Designing a nanobody against UPF0102 protein CO102_01270

The target is UPF0102 protein CO102_01270 from Candidatus Brennerbacteria.

Target sequence: MKNDIGALGEGAAVQFLKRKGYTIVARNFRTKIGELDIICRKGDTIIFVEVKALQMYGADTPDNDFLPEMHFTPSKFHKMQRTALLYCKQNRINPECSMRFDLIAIDADENGNAKDIRHYENLGE

Starting nanobody, numbered sequentially along the chain: QVQLVESGGGLVQAEGSLRLSCLVSGDFYIIASYGWYRQAPGKQREFVARISPRGKIDYADSVRGRFTISKDNSKKTLYLQMGSLQPEDTAVYYCRLRSYEEYWGQGTQVTVSS

Here is the predicted structure of the unmutated complex.
Amino acid sequence: MKNDIGALGEGAAVQFLKRKGYTIVARNFRTKIGELDIICRKGDTIIFVEVKALQMYGADTPDNDFLPEMHFTPSKFHKMQRTALLYCKQNRINPECSMRFDLIAIDADENGNAKDIRHYENLGE
Amino acid sequence: QVQLVESGGGLVQAEGSLRLSCLVSGDFYIIASYGWYRQAPGKQREFVARISPRGKIDYADSVRGRFTISKDNSKKTLYLQMGSLQPEDTAVYYCRLRSYEEYWGQGTQVTVSS
């Protein structure tokens, strides 16, 4: 149960970010008000990353317009933003540092391998 | 909590142009599909144009090359620029937002006279 699609997806997202030149700072930051999946840096920017993973079905999908990341609502984004501010305060992040919010969506095959990775940079912009 | 309000419809001569607007009020979904559909009298609602969450644009074959969809996130507005309009384009045009939920506007009438 613990190493299901969510855990495998987060691991794939970490490797993807490393290959794109990001430095991983923290993972799975949790508070009463919310969670941050991956926290990373690139240059002078701290990036908070949400990961959404879905294991692909073998049959046709019922809706070509549906993506698993569509469950990322404005409410979840606002919660993510509030949690990021708490993280920055607790860790005394330089107030001159730019904040950025990203989402990584992953489609995994029946074996758990990432078949497609979609990186949404700079949410809200 | 989301409302979609279309504007810009009206009566236009064949070969004319119109620009439709769709203002999104309330929650603005970042990861969503935004599009235009239309329904002519006695026909089913049909797809016209769409912008996917990653910015891919798709058009119905009947409007490709004549219509252009765009979105201005700062103004929370979706646009449809319609050129070379023909009587067959006469319809009520609807704005659509698809996330895990689906939202529709009330529609705006476009009438193209010969």

Every structure and every change in binding described here is a computed prediction, not an observation.

1. The first step is I30R/I31L/R54K. In CDR1, I30 lies against target F77, L123 and G124, and I31 against target E69, M70, F72 and Y120; R54 in CDR2 touches target R118 and Y120. The variant outperforms the start by a wide margin in silico and becomes the working design. The pose shifts: R30 hydrogen-bonds to the backbone of target E121 and N122, L31 keeps most of the old contacts, and K54 forms a salt bridge with target D107, though it sits near the target's like-charged R118. Binder F28 settles onto target F72, P74 and F77 as binder D27 and Y29 let go. The new polar anchors and aromatic packing probably help, but no single swap can be credited.

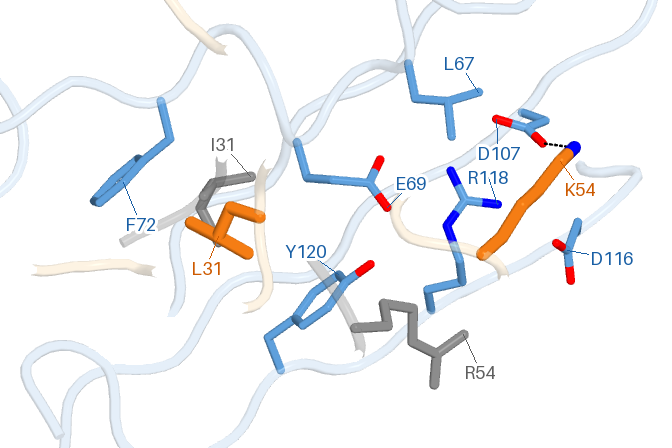
I31L and R54K near target E69, F72, D107, R118 and Y120, with old side chains gray, new ones orange and target residues blue. Each close-up shows one of several predicted models, with close polar atoms joined by dashes; a bond that most other predictions lack is treated as absent in the text.

2. S99N changes a CDR3 serine that only grazes target M70. It outperforms the working design in silico and is carried forward. The asparagine also just brushes that methionine, so the contacts leave the gain unexplained.

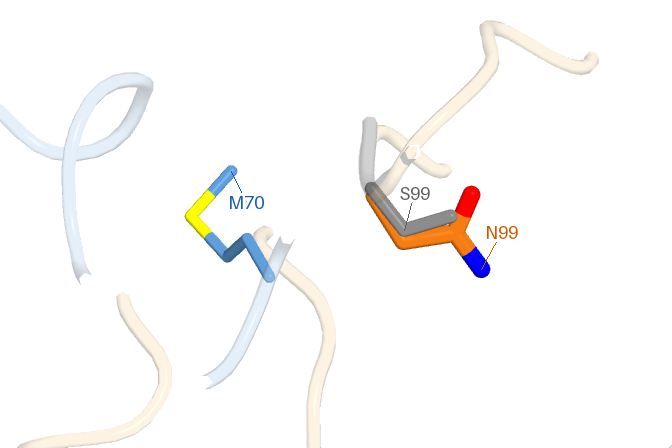
S99N beside target M70.

3. Y100W replaces a CDR3 tyrosine that rests on target T73 and P74 and makes a backbone-to-backbone hydrogen bond with target M70. In silico it underperforms badly. Tryptophan keeps the packing, but the hydrogen bond disappears and binder K54 leaves target L67. The larger ring may seat the loop less well in this setting.

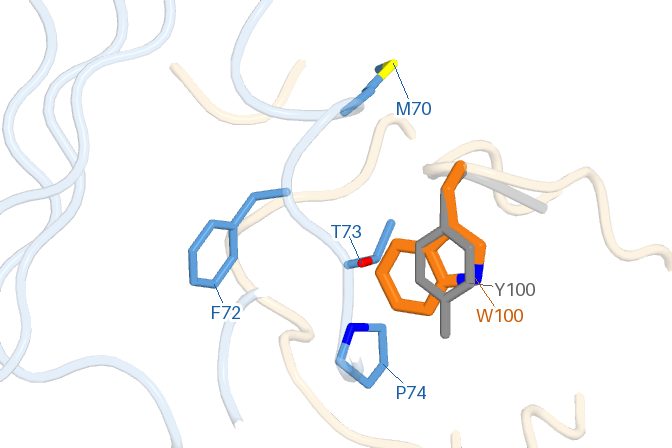
Y100W with target M70, F72, T73 and P74.

4. S52N/D58K/Y100W combines the same CDR3 swap with two in CDR2, where S52 touches target N64 and D58 hydrogen-bonds to it. The computed result is about level, and the working design stays. N52 moves to target L67, K58 reaches target P62, and binder R50 gains a salt bridge to target D65. W100 now keeps the backbone bond and adds target F72, so its cost appears to depend on its surroundings.

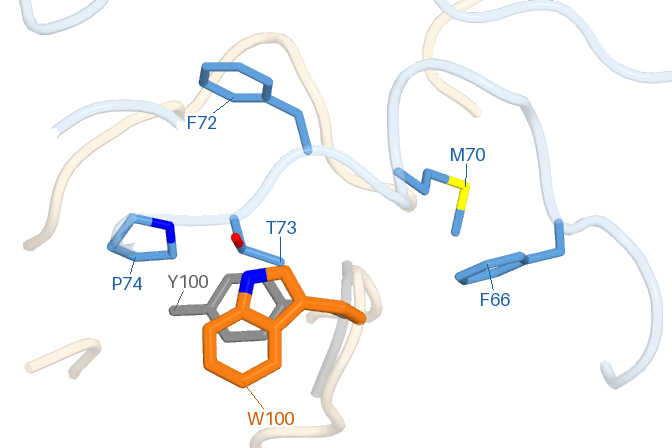
Y100W among target F66, M70, F72, T73 and P74.

5. S52N now comes alone, replacing the serine beside target N64. It matches the working design in silico and is not kept. Asparagine trades that contact for target L67, apparently an even exchange for a small, neutral side chain.

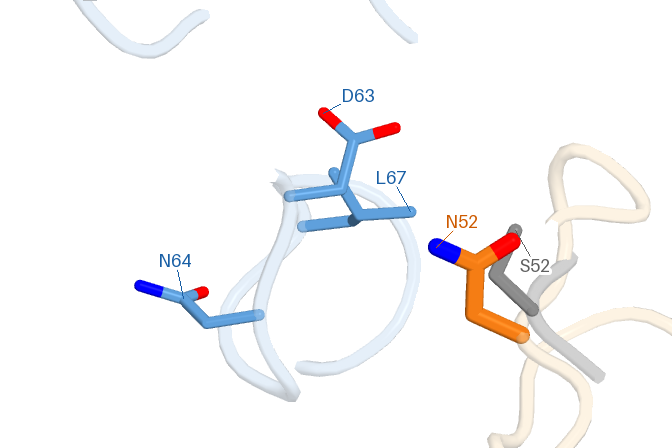
S52N near target D63, N64 and L67.

6. R30Y/Y100L alters two loops: R30 lies on target Y120 and bonds to the backbone of target E121 and N122, while Y100 covers target T73 and P74. The pair underperforms severely in silico. The model cannot place this binder reliably, so there are no new contacts to read. Losing arginine's hydrogen-bond donors and tyrosine's broad ring could both matter.

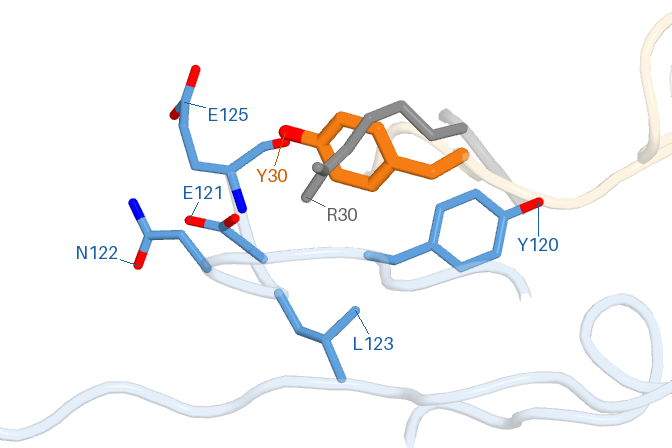
R30Y laid onto the earlier pose, beside target Y120, E121, N122 and L123.

7. R30K/S52F/D58G changes the arginine on target Y120 and two residues that contact target N64. This variant underperforms in silico. K30 preserves the backbone bonds but loses target Y120, F52 lies on target D65 and L67, and G58 makes no lasting contact. Binder S33 also leaves target M70. Lysine may lack the flat guanidinium that suits an aromatic neighbor, although the bulky F52 could equally be responsible.

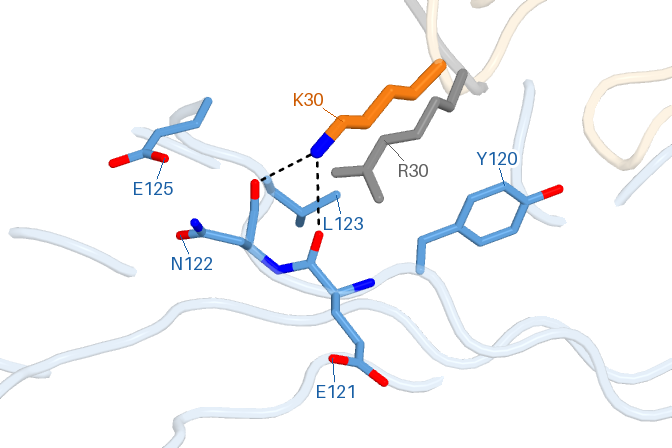
R30K with target Y120, E121, N122 and L123.

8. S33V swaps a CDR1 serine that touches target N64 and M70. On its own, it underperforms the working design in silico. Valine keeps the methionine but loses the asparagine, and binder P53 comes off target M70. A branched, nonpolar side chain probably fits this partly polar spot less well.

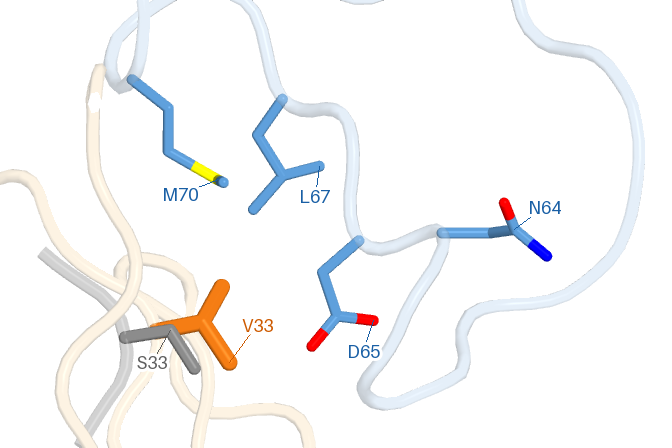
S33V near target N64, D65, L67 and M70.

9. S52Y/K54E replaces the serine on target N64 and the lysine that touches target L67 and R118 and pairs with target D107. In silico, the combination underperforms. Y52 lies on target D65 and L67, while E54 retains only target R118. Reversing the charge might seem to suit that arginine, but no salt bridge forms and the one to target D107 is gone. That loss may share the cost with the added bulk at binder position 52.

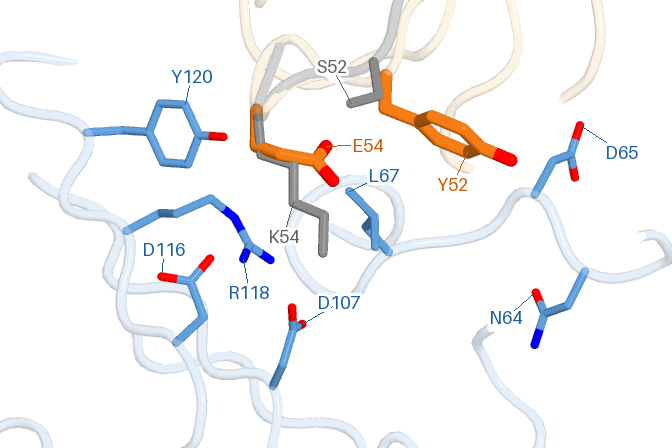
K54E and S52Y with target N64, D65, L67, D107 and R118.

10. S52Y/Y100W enlarges the serine beside target N64 and the tyrosine on target T73 and P74. The variant underperforms in silico. W100 holds its backbone bond to target M70, so that bond alone is no guarantee. Y52 again meets target D65 and L67, while binder F28 loses target F72 and binder S33 loses target M70. The two larger rings may disturb the packing of CDR1.

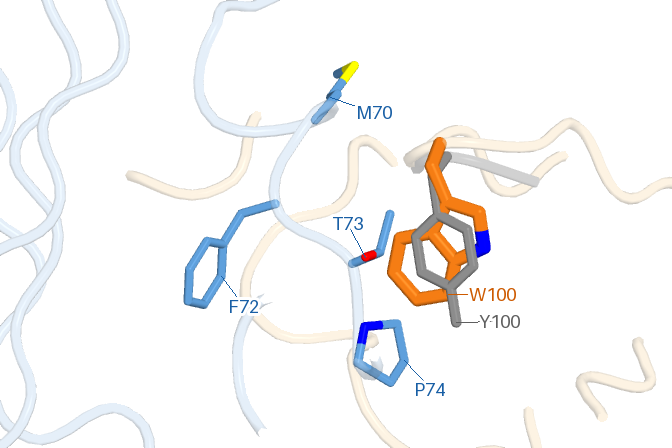
Y100W against target M70, F72, T73 and P74.

11. S52K puts a long, positive side chain in place of the serine touching target N64. It underperforms sharply in silico. This happens despite new salt bridges from K52 to target D60 and from binder R50 to target D65; meanwhile, binder R98 slips off target M70. Like the aromatics tried here, lysine reaches target D65, which suggests that large residues crowd this target loop.

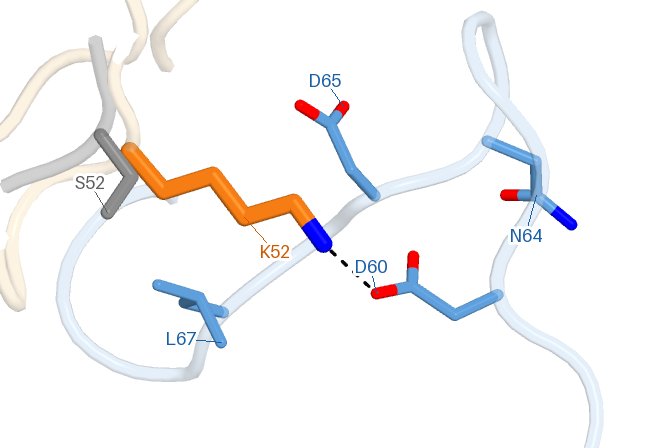
K52, from the S52K swap, near target D60, N64, D65 and L67.

12. R30G/R50L/I51F removes the arginine bonded to target E121 and N122, the CDR2 arginine touching target N64, and an isoleucine with no persistent target contact. The trio underperforms heavily in silico. No dependable binding pose emerges, as in step 6, which also removed the positive side chain at binder position 30. That hints at an anchoring role, although other swaps came along both times.

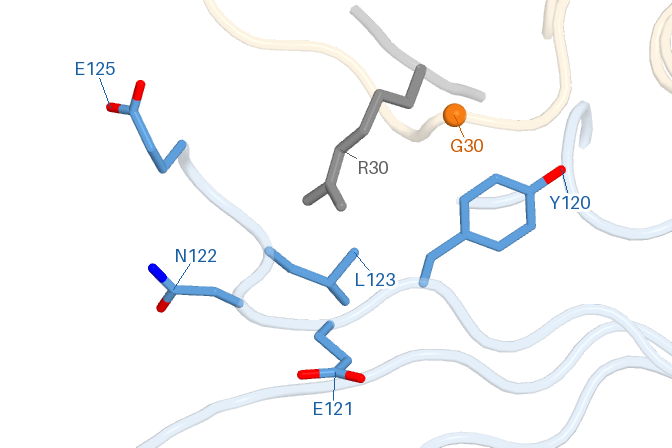
R30G superimposed on the earlier pose, with target Y120, E121, N122 and L123.

13. S52N/G55D/Y100E changes the serine at target N64, a CDR2 glycine that stays clear of the target, and the tyrosine on target T73 and P74. In silico it underperforms by a large margin. E100 keeps the backbone bond, hydrogen-bonds to target H71 and pairs with target K76, but gives up target P74. N52 touches target L67, and D55 finds no partner. Since S52N alone is neutral, the likely costs are the lost ring packing, the loss of glycine's flexibility, or both.

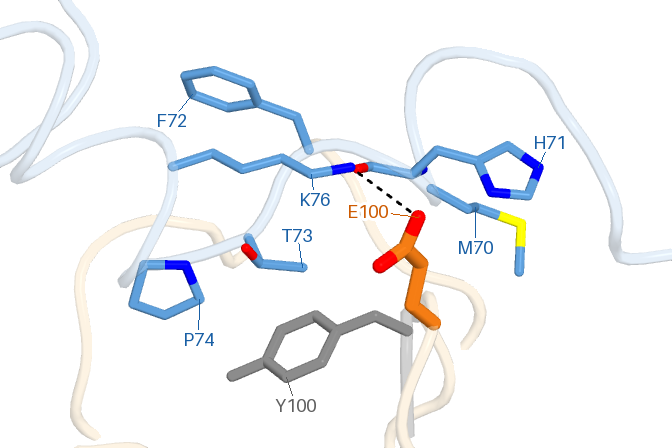
Y100E with target M70, H71, T73, P74 and K76.

14. D58F replaces the aspartate that hydrogen-bonds to target N64. It runs about even with the working design in silico and is set aside. The ring spreads over target D60, T61 and P62, and binder R50 pairs with target D65. These contacts may simply offset the lost hydrogen bond.

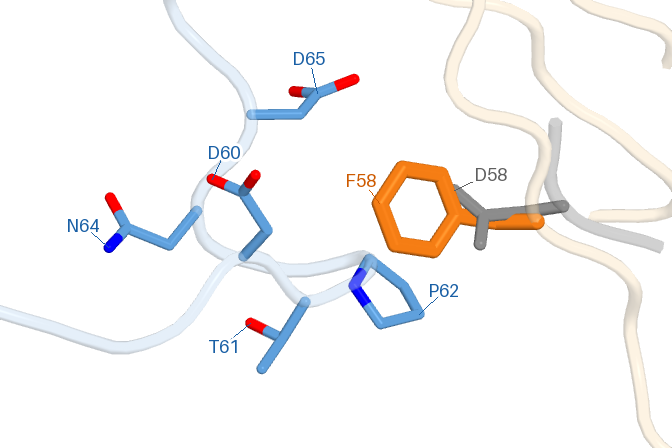
D58F near target D60, T61, P62, N64 and D65.

15. Y29F/R98K changes a CDR1 tyrosine that now has no stable target contact and a CDR3 arginine lying on target M70. The pair outperforms the working design in silico and replaces it. F29 remains off the target, while K98 keeps target M70 and adds target D65. Placing an amine near that acidic residue is a plausible benefit, though an indirect effect of F29 cannot be excluded.

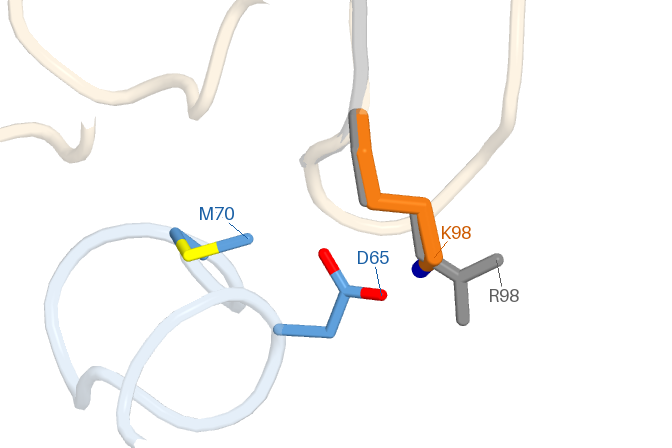
R98K beside target D65 and M70.

16. R50N shortens the arginine resting on target N64. The computed outcome is essentially unchanged, so the working design stands. N50 makes only glancing contact with target N64, suggesting that the arginine contributes little there.

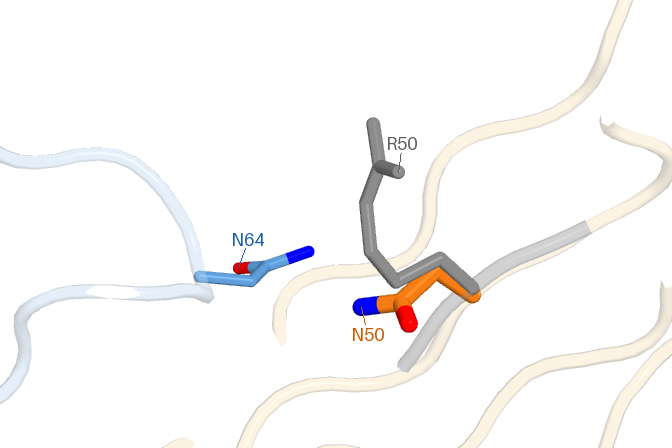
R50N next to target N64.

The best design is the one from step 15. It carries Y29F/I30R/I31L/R54K/R98K/S99N, far outperforms the start in silico, and has a confidently predicted interface.

Final sequence: QVQLVESGGGLVQAEGSLRLSCLVSGDFFRLASYGWYRQAPGKQREFVARISPKGKIDYADSVRGRFTISKDNSKKTLYLQMGSLQPEDTAVYYCRLKNYEEYWGQGTQVTVSS

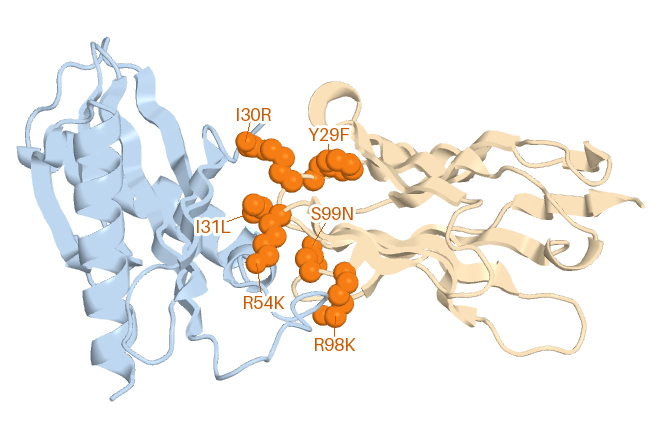
The final complex, with the target pale blue, the binder pale orange and side chains that differ from the start as orange spheres.

For this target, the predictions favor nonpolar packing held in place by a few polar anchors. Binder F28 supplies a ring for target F72, P74, F77 and L123, binder L31 an aliphatic group for target F72 and Y120, and binder P53 a compact surface for target L67 and M70. Arginine at binder position 30 both covers target Y120 and bonds to the nearby backbone. Positive side chains suit the target's acids: binder K54 at target D107, and binder R96 and K98 at target D65. In CDR3, asparagine is preferred to serine at 99, and tyrosine at 100 is the best option tried against target T73 and P74.

The predictions also favor keeping binder positions 33 and 52 small and polar, while 50 and 58 allow some variation. They argue against valine at 33, long or bulky residues at 52, and, less firmly, an acid at 54 or any replacement of binder R30 or Y100. An extra salt bridge is not enough to raise predicted affinity, especially when existing packing is lost.